# A minibinder against a Methanotrichaceae MoaD/ThiS family protein

The binder covered a largely hydrophobic patch of strands, a neighbouring loop and the C-terminal tail of its target, a MoaD/ThiS family protein from Methanotrichaceae.

Target sequence: MRALKIRIRADGLVTERTVDLDRDLTYDQLFMLLNINPETVVALLEGHPVPADDLVEAKDLEIVRVVSSG

Starting binder, 88 residues: SNIVDVEAVRTPDGTVYIAGIDEDLEIPLWKIRDGRVSEAVYDINEENGIDPDLVELRVLDLKEDSVTVEITDRETGERYTLTVPFER

The predicted pose of the binder on its target:
Amino acid sequence: MRALKIRIRADGLVTERTVDLDRDLTYDQLFMLLNINPETVVALLEGHPVPADDLVEAKDLEIVRVVSSG
Amino acid sequence: SNIVDVEAVRTPDGTVYIAGIDEDLEIPLWKIRDGRVSEAVYDINEENGIDPDLVELRVLDLKEDSVTVEITDRETGERYTLTVPFER
């Protein structure tokens, strides 16, 4: 079991959460665990976006809200 | 570098465009399509003579062909905007 620190950036707000993981998850699976629609966010690892099907191996990350373009 | 501001937009074809501002006031630009990430960086200081020690930047708008940033002078509070095209 390992702690993952998450910063969620949406609508000009930043919130922090800590999640304990007992197995390897992809970013998609992590979003689902957090009750976040994976199509509405992107993860940044040390300031760089990561593909949603990559495994979460970091100790901290940032989640950013994706806005629909008109 | 640390990202001090960031915005992400999904277009109707499913592509995600991401624009950020880092601590050195560079503007990294990313595009995610079909699970692949591509990256470019626009050096706002060199192109526009902006001193990172004197200003704050904020992403105002992100479109598939450009990003608009707000520039605030730290001493005076004066604000103006700059639109950076992706041109690739």

All structures and outcomes here were computed, and none was confirmed by experiment.

At the start, the binder's first strand paired with the tail, through backbone hydrogen bonds from binder A8 and R10 to target V67 and S69. Binder V6, V16 and I18 covered the adjoining surface, while binder W30 and V37 lay along the stretch from target G47 to P51. Each round began from the working design, the best one so far.

## The first strand and the aromatic beside the loop

Round 1 tested V9I. Of the two, the starting design and the variant, the better predicted binder was the variant. Isoleucine lay against target S69, as valine had. Binder P12 gained contact with target G70, while binder W30 lost target G47. The larger branched side chain may have settled the strand against the tip of the tail. V9I was carried forward.

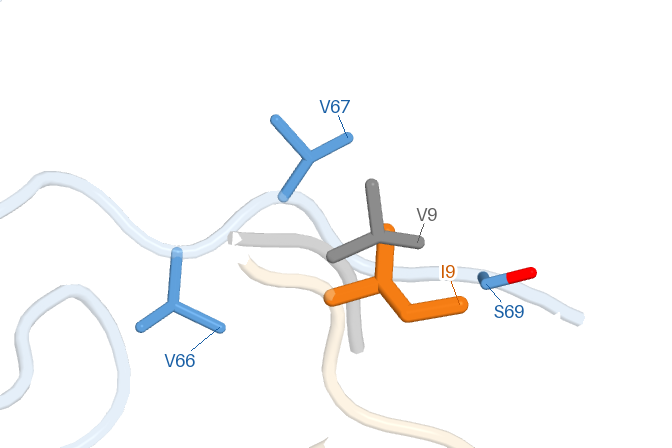
V9I beside target V66, V67 and S69, with the old side chain gray, the new one orange and target residues blue. The close-ups each come from a single predicted structure, whose polar contacts are dashed; some don't hold up in repeat predictions, and the text doesn't count them.

In round 2, the R10K variant showed reduced predicted binding. Arginine had rested on target E39 and hydrogen-bonded to its backbone. Lysine kept the strand pairing but formed a salt bridge with that glutamate instead. Charge alone apparently did not replace the broad, hydrogen-bonding guanidinium group, and R10 stayed.

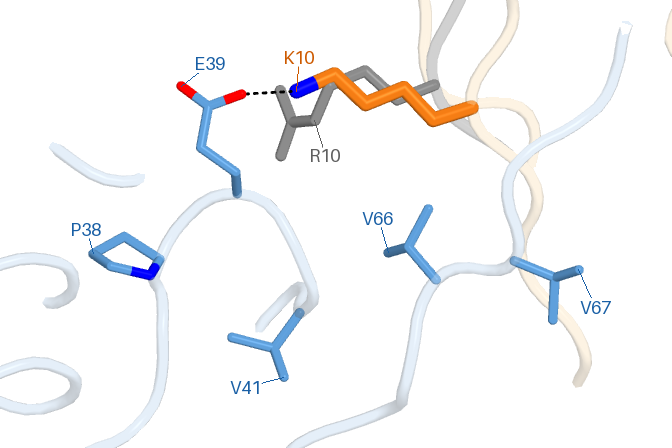
R10K with target P38, E39, V66 and V67.

Introducing R10K/W30F in round 3 left predicted affinity about the same. Lysine retained only the strand pairing. Phenylalanine touched target H48 as well as P49, binder I32 gained target P49, and binder V37 lost target P51. Since R10K alone had been unfavorable, W30F probably offset its cost. The pair was not adopted.

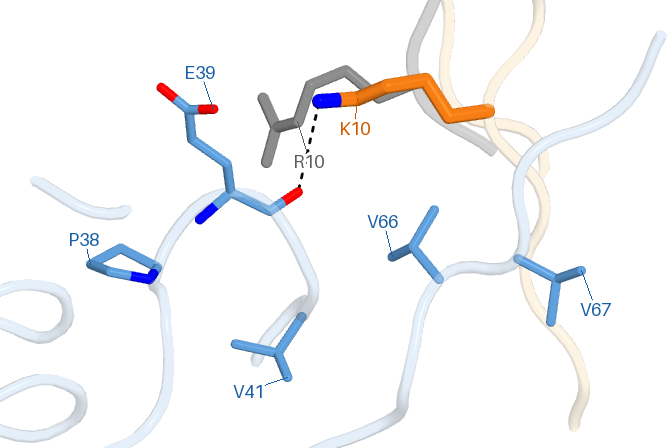
R10K near target E39, V41, V66 and V67.

Round 4 tested V6F/W30S, and the working design was by far the better predicted binder. Binder position 6 exchanged target R9 for L44 while keeping V64, and binder I3 lost target G47. Serine still reached target P49, though it offers much less surface than an indole. New contacts from binder I32 and E39 did not compensate. Either crowding at 6 or the missing ring at 30 could have been responsible.

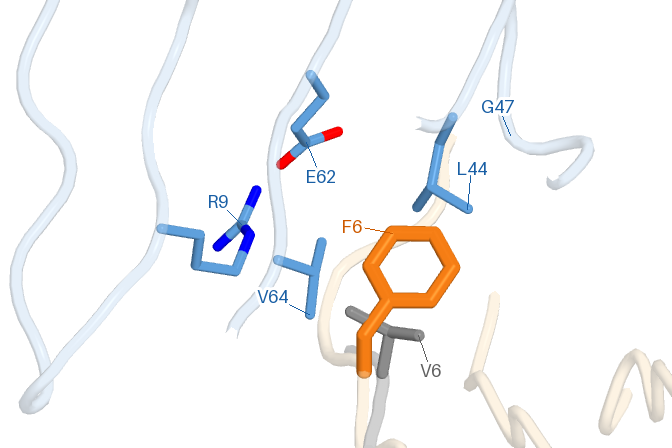
V6F among target R9, L44, G47 and V64.

## Along the tail and the hydrophobic patch

The P12A variant of round 5 showed essentially unchanged binding in the prediction. Proline had lain against target G70, whereas alanine only grazed target S69. The contact with the terminal glycine therefore seemed to contribute little by itself. P12 was retained.

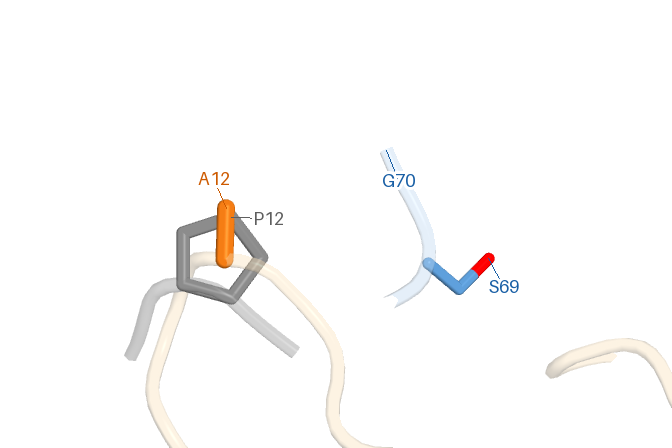
P12A beside target S69 and G70.

In round 6, introducing I18V kept the modelled affinity about level. The shorter side chain held target P49 but let go of V42, while binder I32 picked up target P49 and P51. One hydrophobic neighbour may have made up for the other. The working design kept I18.

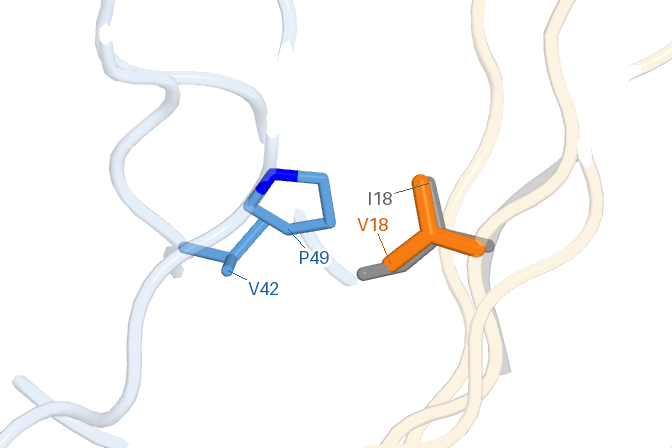
I18V with target V42 and P49.

Round 7 compared V4W with the working design, and neither was predicted to bind clearly better. Both side chains merely brushed target R9, so the large ring apparently found little to cover. Contacts from binder P12 to target G70 and binder I18 to target V42 disappeared without evident cost. V4 stayed.

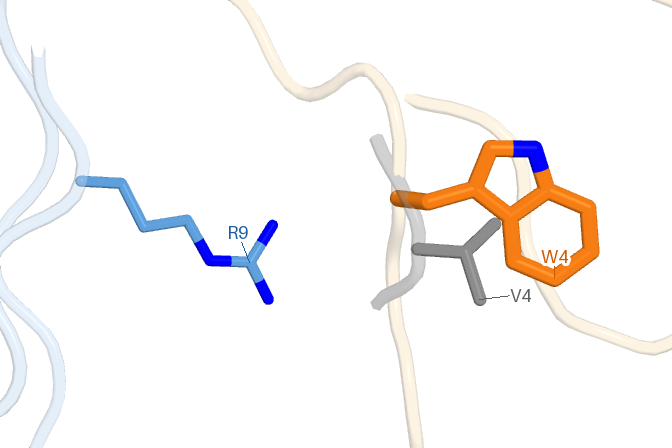
V4W next to target R9.

In round 8, the V6L/R10I variant showed greatly reduced predicted binding. Binder V6 had touched target R9 and V64, and binder R10 had engaged target E39 and the tail. The variant could not be placed reliably, so its contacts were unknown. Isoleucine cannot supply arginine's side-chain hydrogen bond, but that loss could not be separated from the effect of V6L.

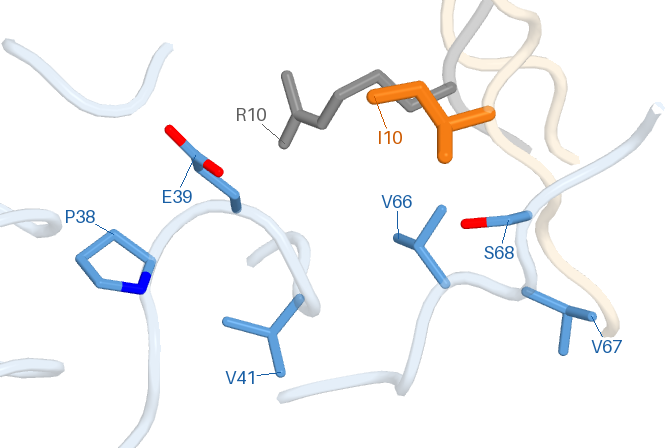
R10I with target E39, V66, V67 and S68.

## The third and fourth strands and position 10

Introducing I32Q/E39Y into the binder in round 9 sharply lowered its expected affinity. Binder I32 had lightly touched target V42, P49 and V50, and glutamine grazed only P49. Binder E39 had brushed target H48, while tyrosine found no stable partner. Packing from binder R10 to target E39 and binder V37 to target P51 was also lost, though binder W30 regained target G47. A polar amide may suit this nonpolar patch poorly, but the tyrosine could also have been responsible.

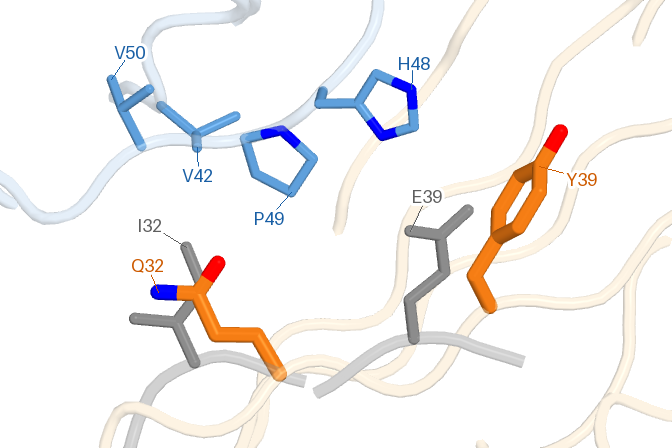
I32Q/E39Y near target V42, H48, P49 and V50.

Round 10 tested R10K/E26R, and the better predicted binder was the working design. Lysine again traded the hydrogen bond to the backbone of target E39 for a salt bridge. Binder position 26 made no lasting target contact with either charge. The result resembled R10K alone, with no sign that E26R compensated.

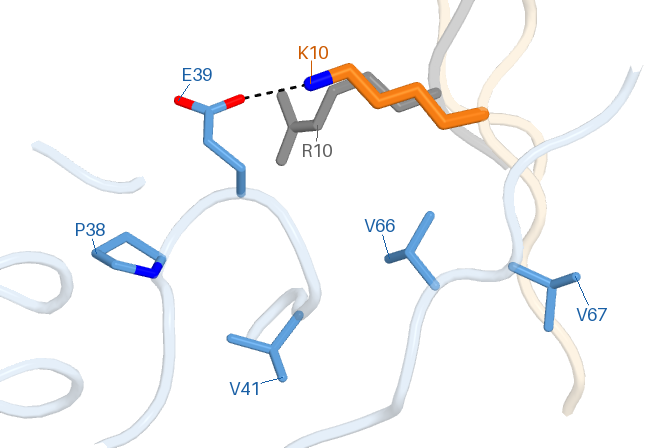
R10K beside target P38, E39, V41 and V66.

The I32M variant in round 11 showed about the same computed binding. Methionine settled against target V42, where isoleucine had only skimmed target V42, P49 and V50. The site seemed to tolerate a flexible hydrophobic side chain without rewarding the closer contact. I32 was kept.

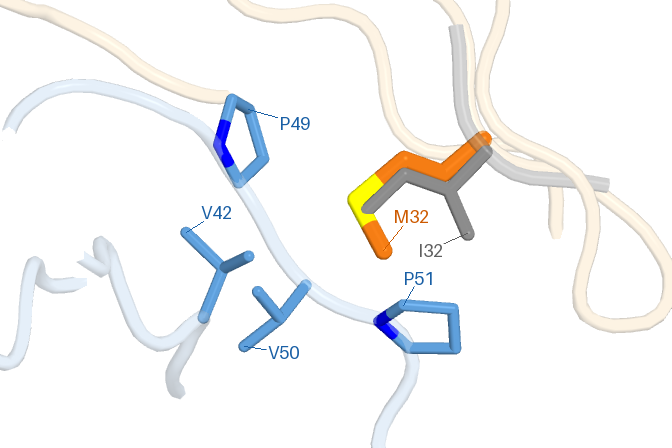
I32M with target V42, P49, V50 and P51.

## The rim of the interface

In round 12, introducing G35I lowered predicted affinity severely. The glycine sat in a binder loop, just within reach of target P51, and the variant had no dependable bound arrangement. A branched side chain might have crowded the target or strained a turn that needed glycine's backbone freedom. G35 remained.

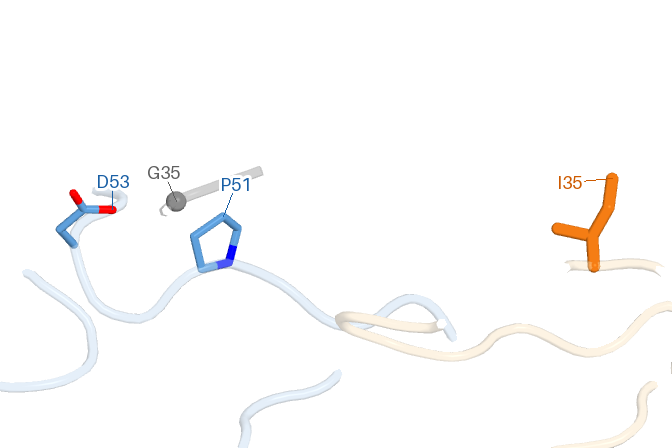
G35I near target P51 and D53, with the variant laid onto the earlier design's pose.

Round 13 tested T11S, and neither it nor the working design emerged as the better predicted binder. Both residues, on the first strand, made only glancing contact with target S69. Binder E64 gained a hydrogen bond to that serine with no clear benefit, and the substitution was set aside.

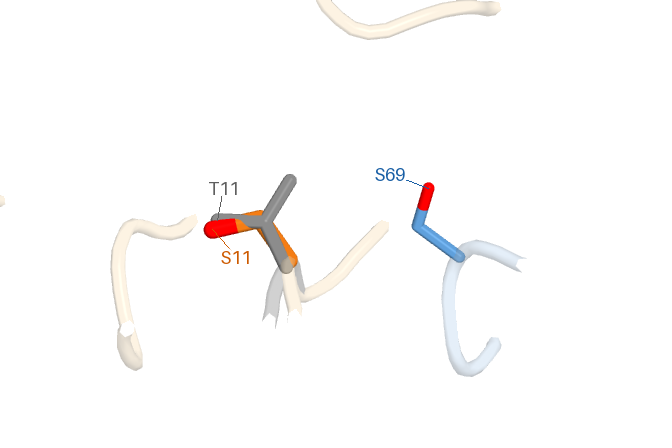
T11S beside target S69.

In round 14, the binder's E39D variant showed reduced modelled binding and was dropped. Glutamate on the fourth strand had just reached target H48, while the shorter aspartate made no consistent contact. Tyrosine had also lost this contact in round 9. Glutamate's reach may have mattered, although so faint a contact explained the result only weakly.

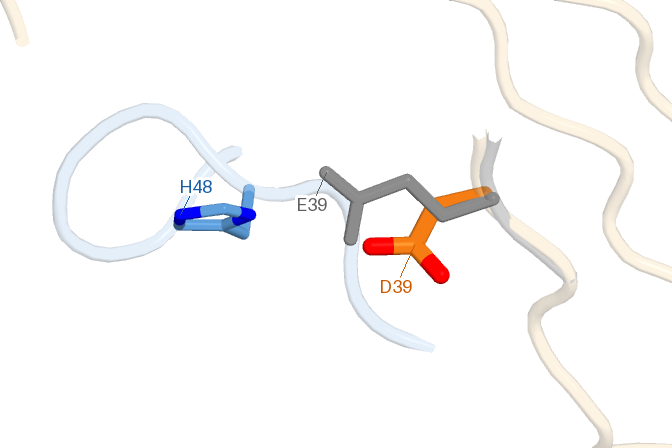
Binder E39D near target H48.

## The two ends of the first strand

Introducing I9Y/R10Y in round 15 greatly lowered predicted affinity. The original residues had held target S69, V67 and E39, and no trustworthy placement emerged for the variant. Two adjacent rings may have disrupted pairing with the tail, but their separate effects were unresolved.

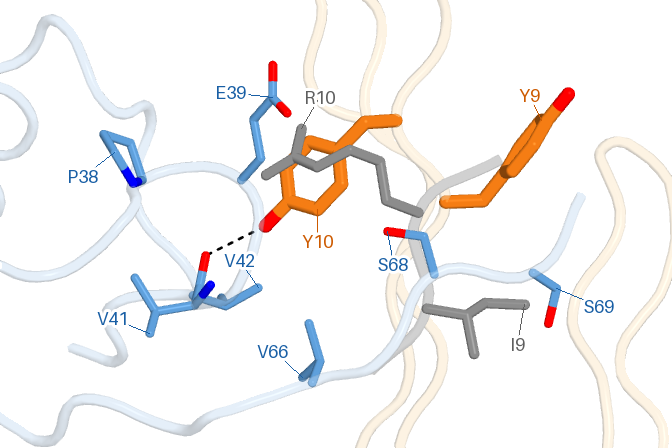
I9Y/R10Y with target E39, V42, V66 and S69.

Round 16 tested I3F/W30F. Of the two designs, the variant was the better predicted binder. In the binder's N-terminal loop, I3 had touched target G47 and made a backbone hydrogen bond to target R9, whereas F3 lay on target L44 and G47. On the third strand, F30 added target H48 to the existing P49 contact. Binder D5 formed a salt bridge with target R9, binder R10 shifted its packing from target E39 to V66, and binder I32 gained target P49 as binder V37 lost target P51.

Flat rings can fit closely over glycine, proline and leucine, which may explain the gain. Round 3 had suggested a benefit from W30F, but neither substitution was tested alone. Both entered the working design.

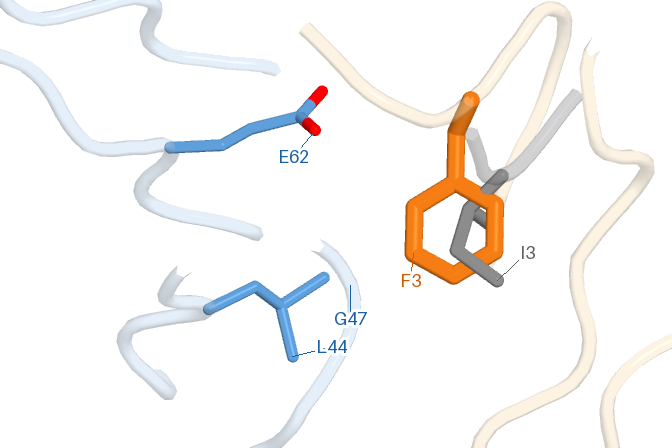
I3F with target L44, G47 and E62.

## Behind the contact surface

In round 17, the N48L/L57K variant showed improved predicted binding. Neither binder position, 48 in a loop or 57 on the fifth strand, held a stable target contact before or after. Elsewhere, binder V4 gained a backbone hydrogen bond to target R9 and binder I18 reached target L44, while contacts from binder I9 to target V67 and binder E39 to target H48 were lost. The contacts offered no clear explanation, though an indirect effect on the fold was possible. Both substitutions were carried forward.

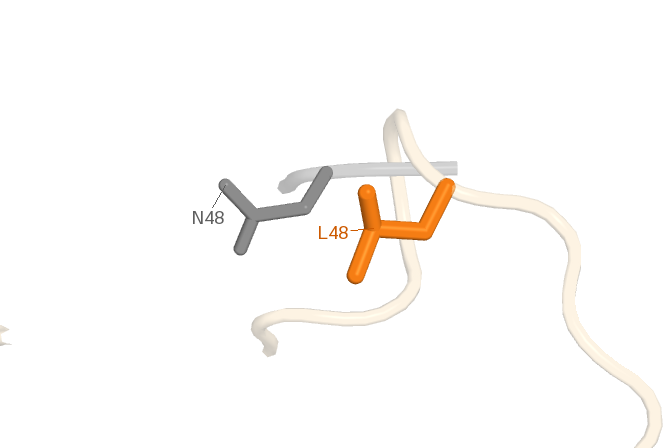
N48L with the old binder laid onto the new pose and no target residue close enough to draw.

## Side chains facing the loop and tail

Introducing F30V in round 18 lowered the expected affinity. Phenylalanine had spanned target G47, H48 and P49, but valine reached only P49. Binder V6 also lost target L44, and binder I18 lost target P49. New contacts from binder S1, V37 and E39 did not make up the difference, suggesting that the ring's broad coverage mattered. F30 stayed.

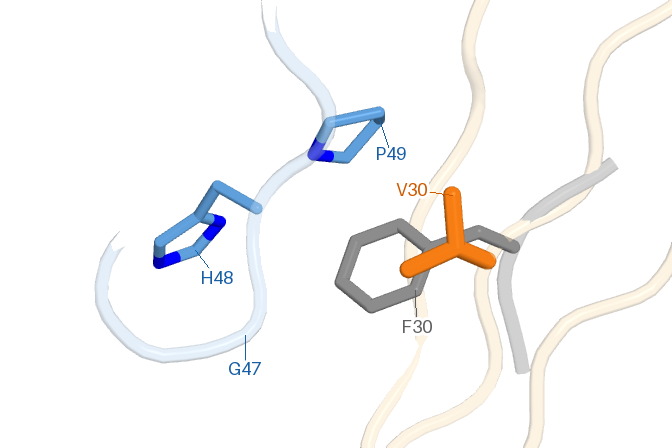
F30V against target G47, H48 and P49.

Round 19 tested I9V/R10V, and the working design remained the better predicted binder. Binder V9 still touched target S69, and binder V10 kept both the strand pairing and the contact with target V66. The hydrogen bond to the backbone of target E39 disappeared, as it had with lysine. That loss plausibly contributed, but I9V also reversed the favorable substitution of round 1.

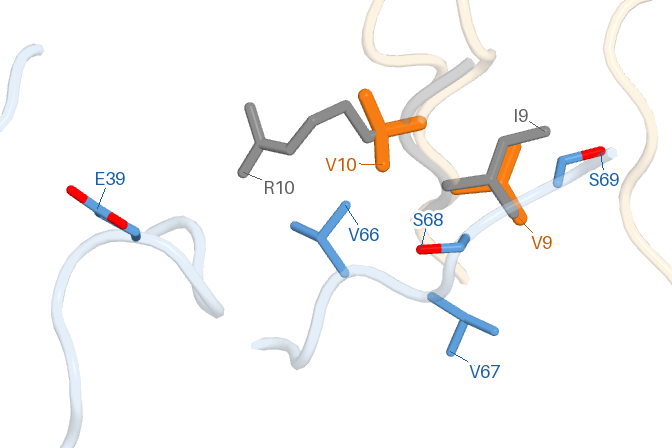
I9V/R10V with target E39, V66, V67 and S69.

## The whole interface

The best design carried I3F/V9I/W30F/N48L/L57K. It was predicted to bind far better than the start, with a confidently modelled interface.

Final binder: SNFVDVEAIRTPDGTVYIAGIDEDLEIPLFKIRDGRVSEAVYDINEELGIDPDLVEKRVLDLKEDSVTVEITDRETGERYTLTVPFER

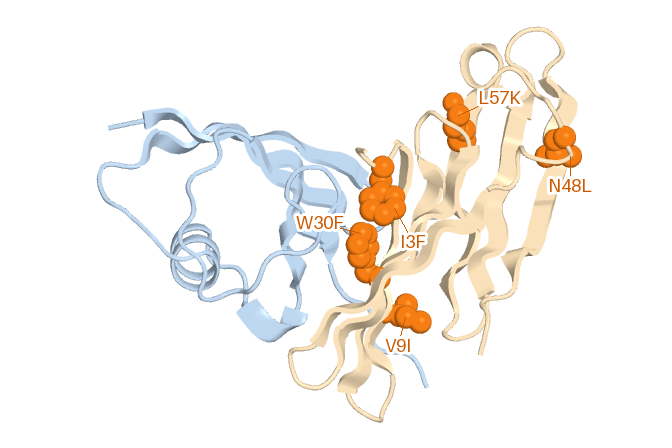
The final complex, with the target pale blue, the binder pale orange and side chains that differ from the start as orange spheres.

The predictions favored a binder strand paired with the target's tail through A8 and R10, with isoleucine at 9 and an arginine at 10 able to reach the backbone of target E39. They favored phenylalanines at binder 3 and 30, adopted together, covering target L44 and G47 to P49. Hydrophobic residues at binder 18 and 32 supported this patch and tolerated modest changes, while binder V4, D5 and V6 engaged target R9. Away from the interface, the binder pair L48 and K57 helped for unclear reasons.

The predictions argued against lysine at binder 10, small side chains at 30, bulk in place of G35 and shortening binder E39. Larger residues at 6, tyrosines at 9 and 10, and I32Q/E39Y were also disfavored, although only as parts of double substitutions.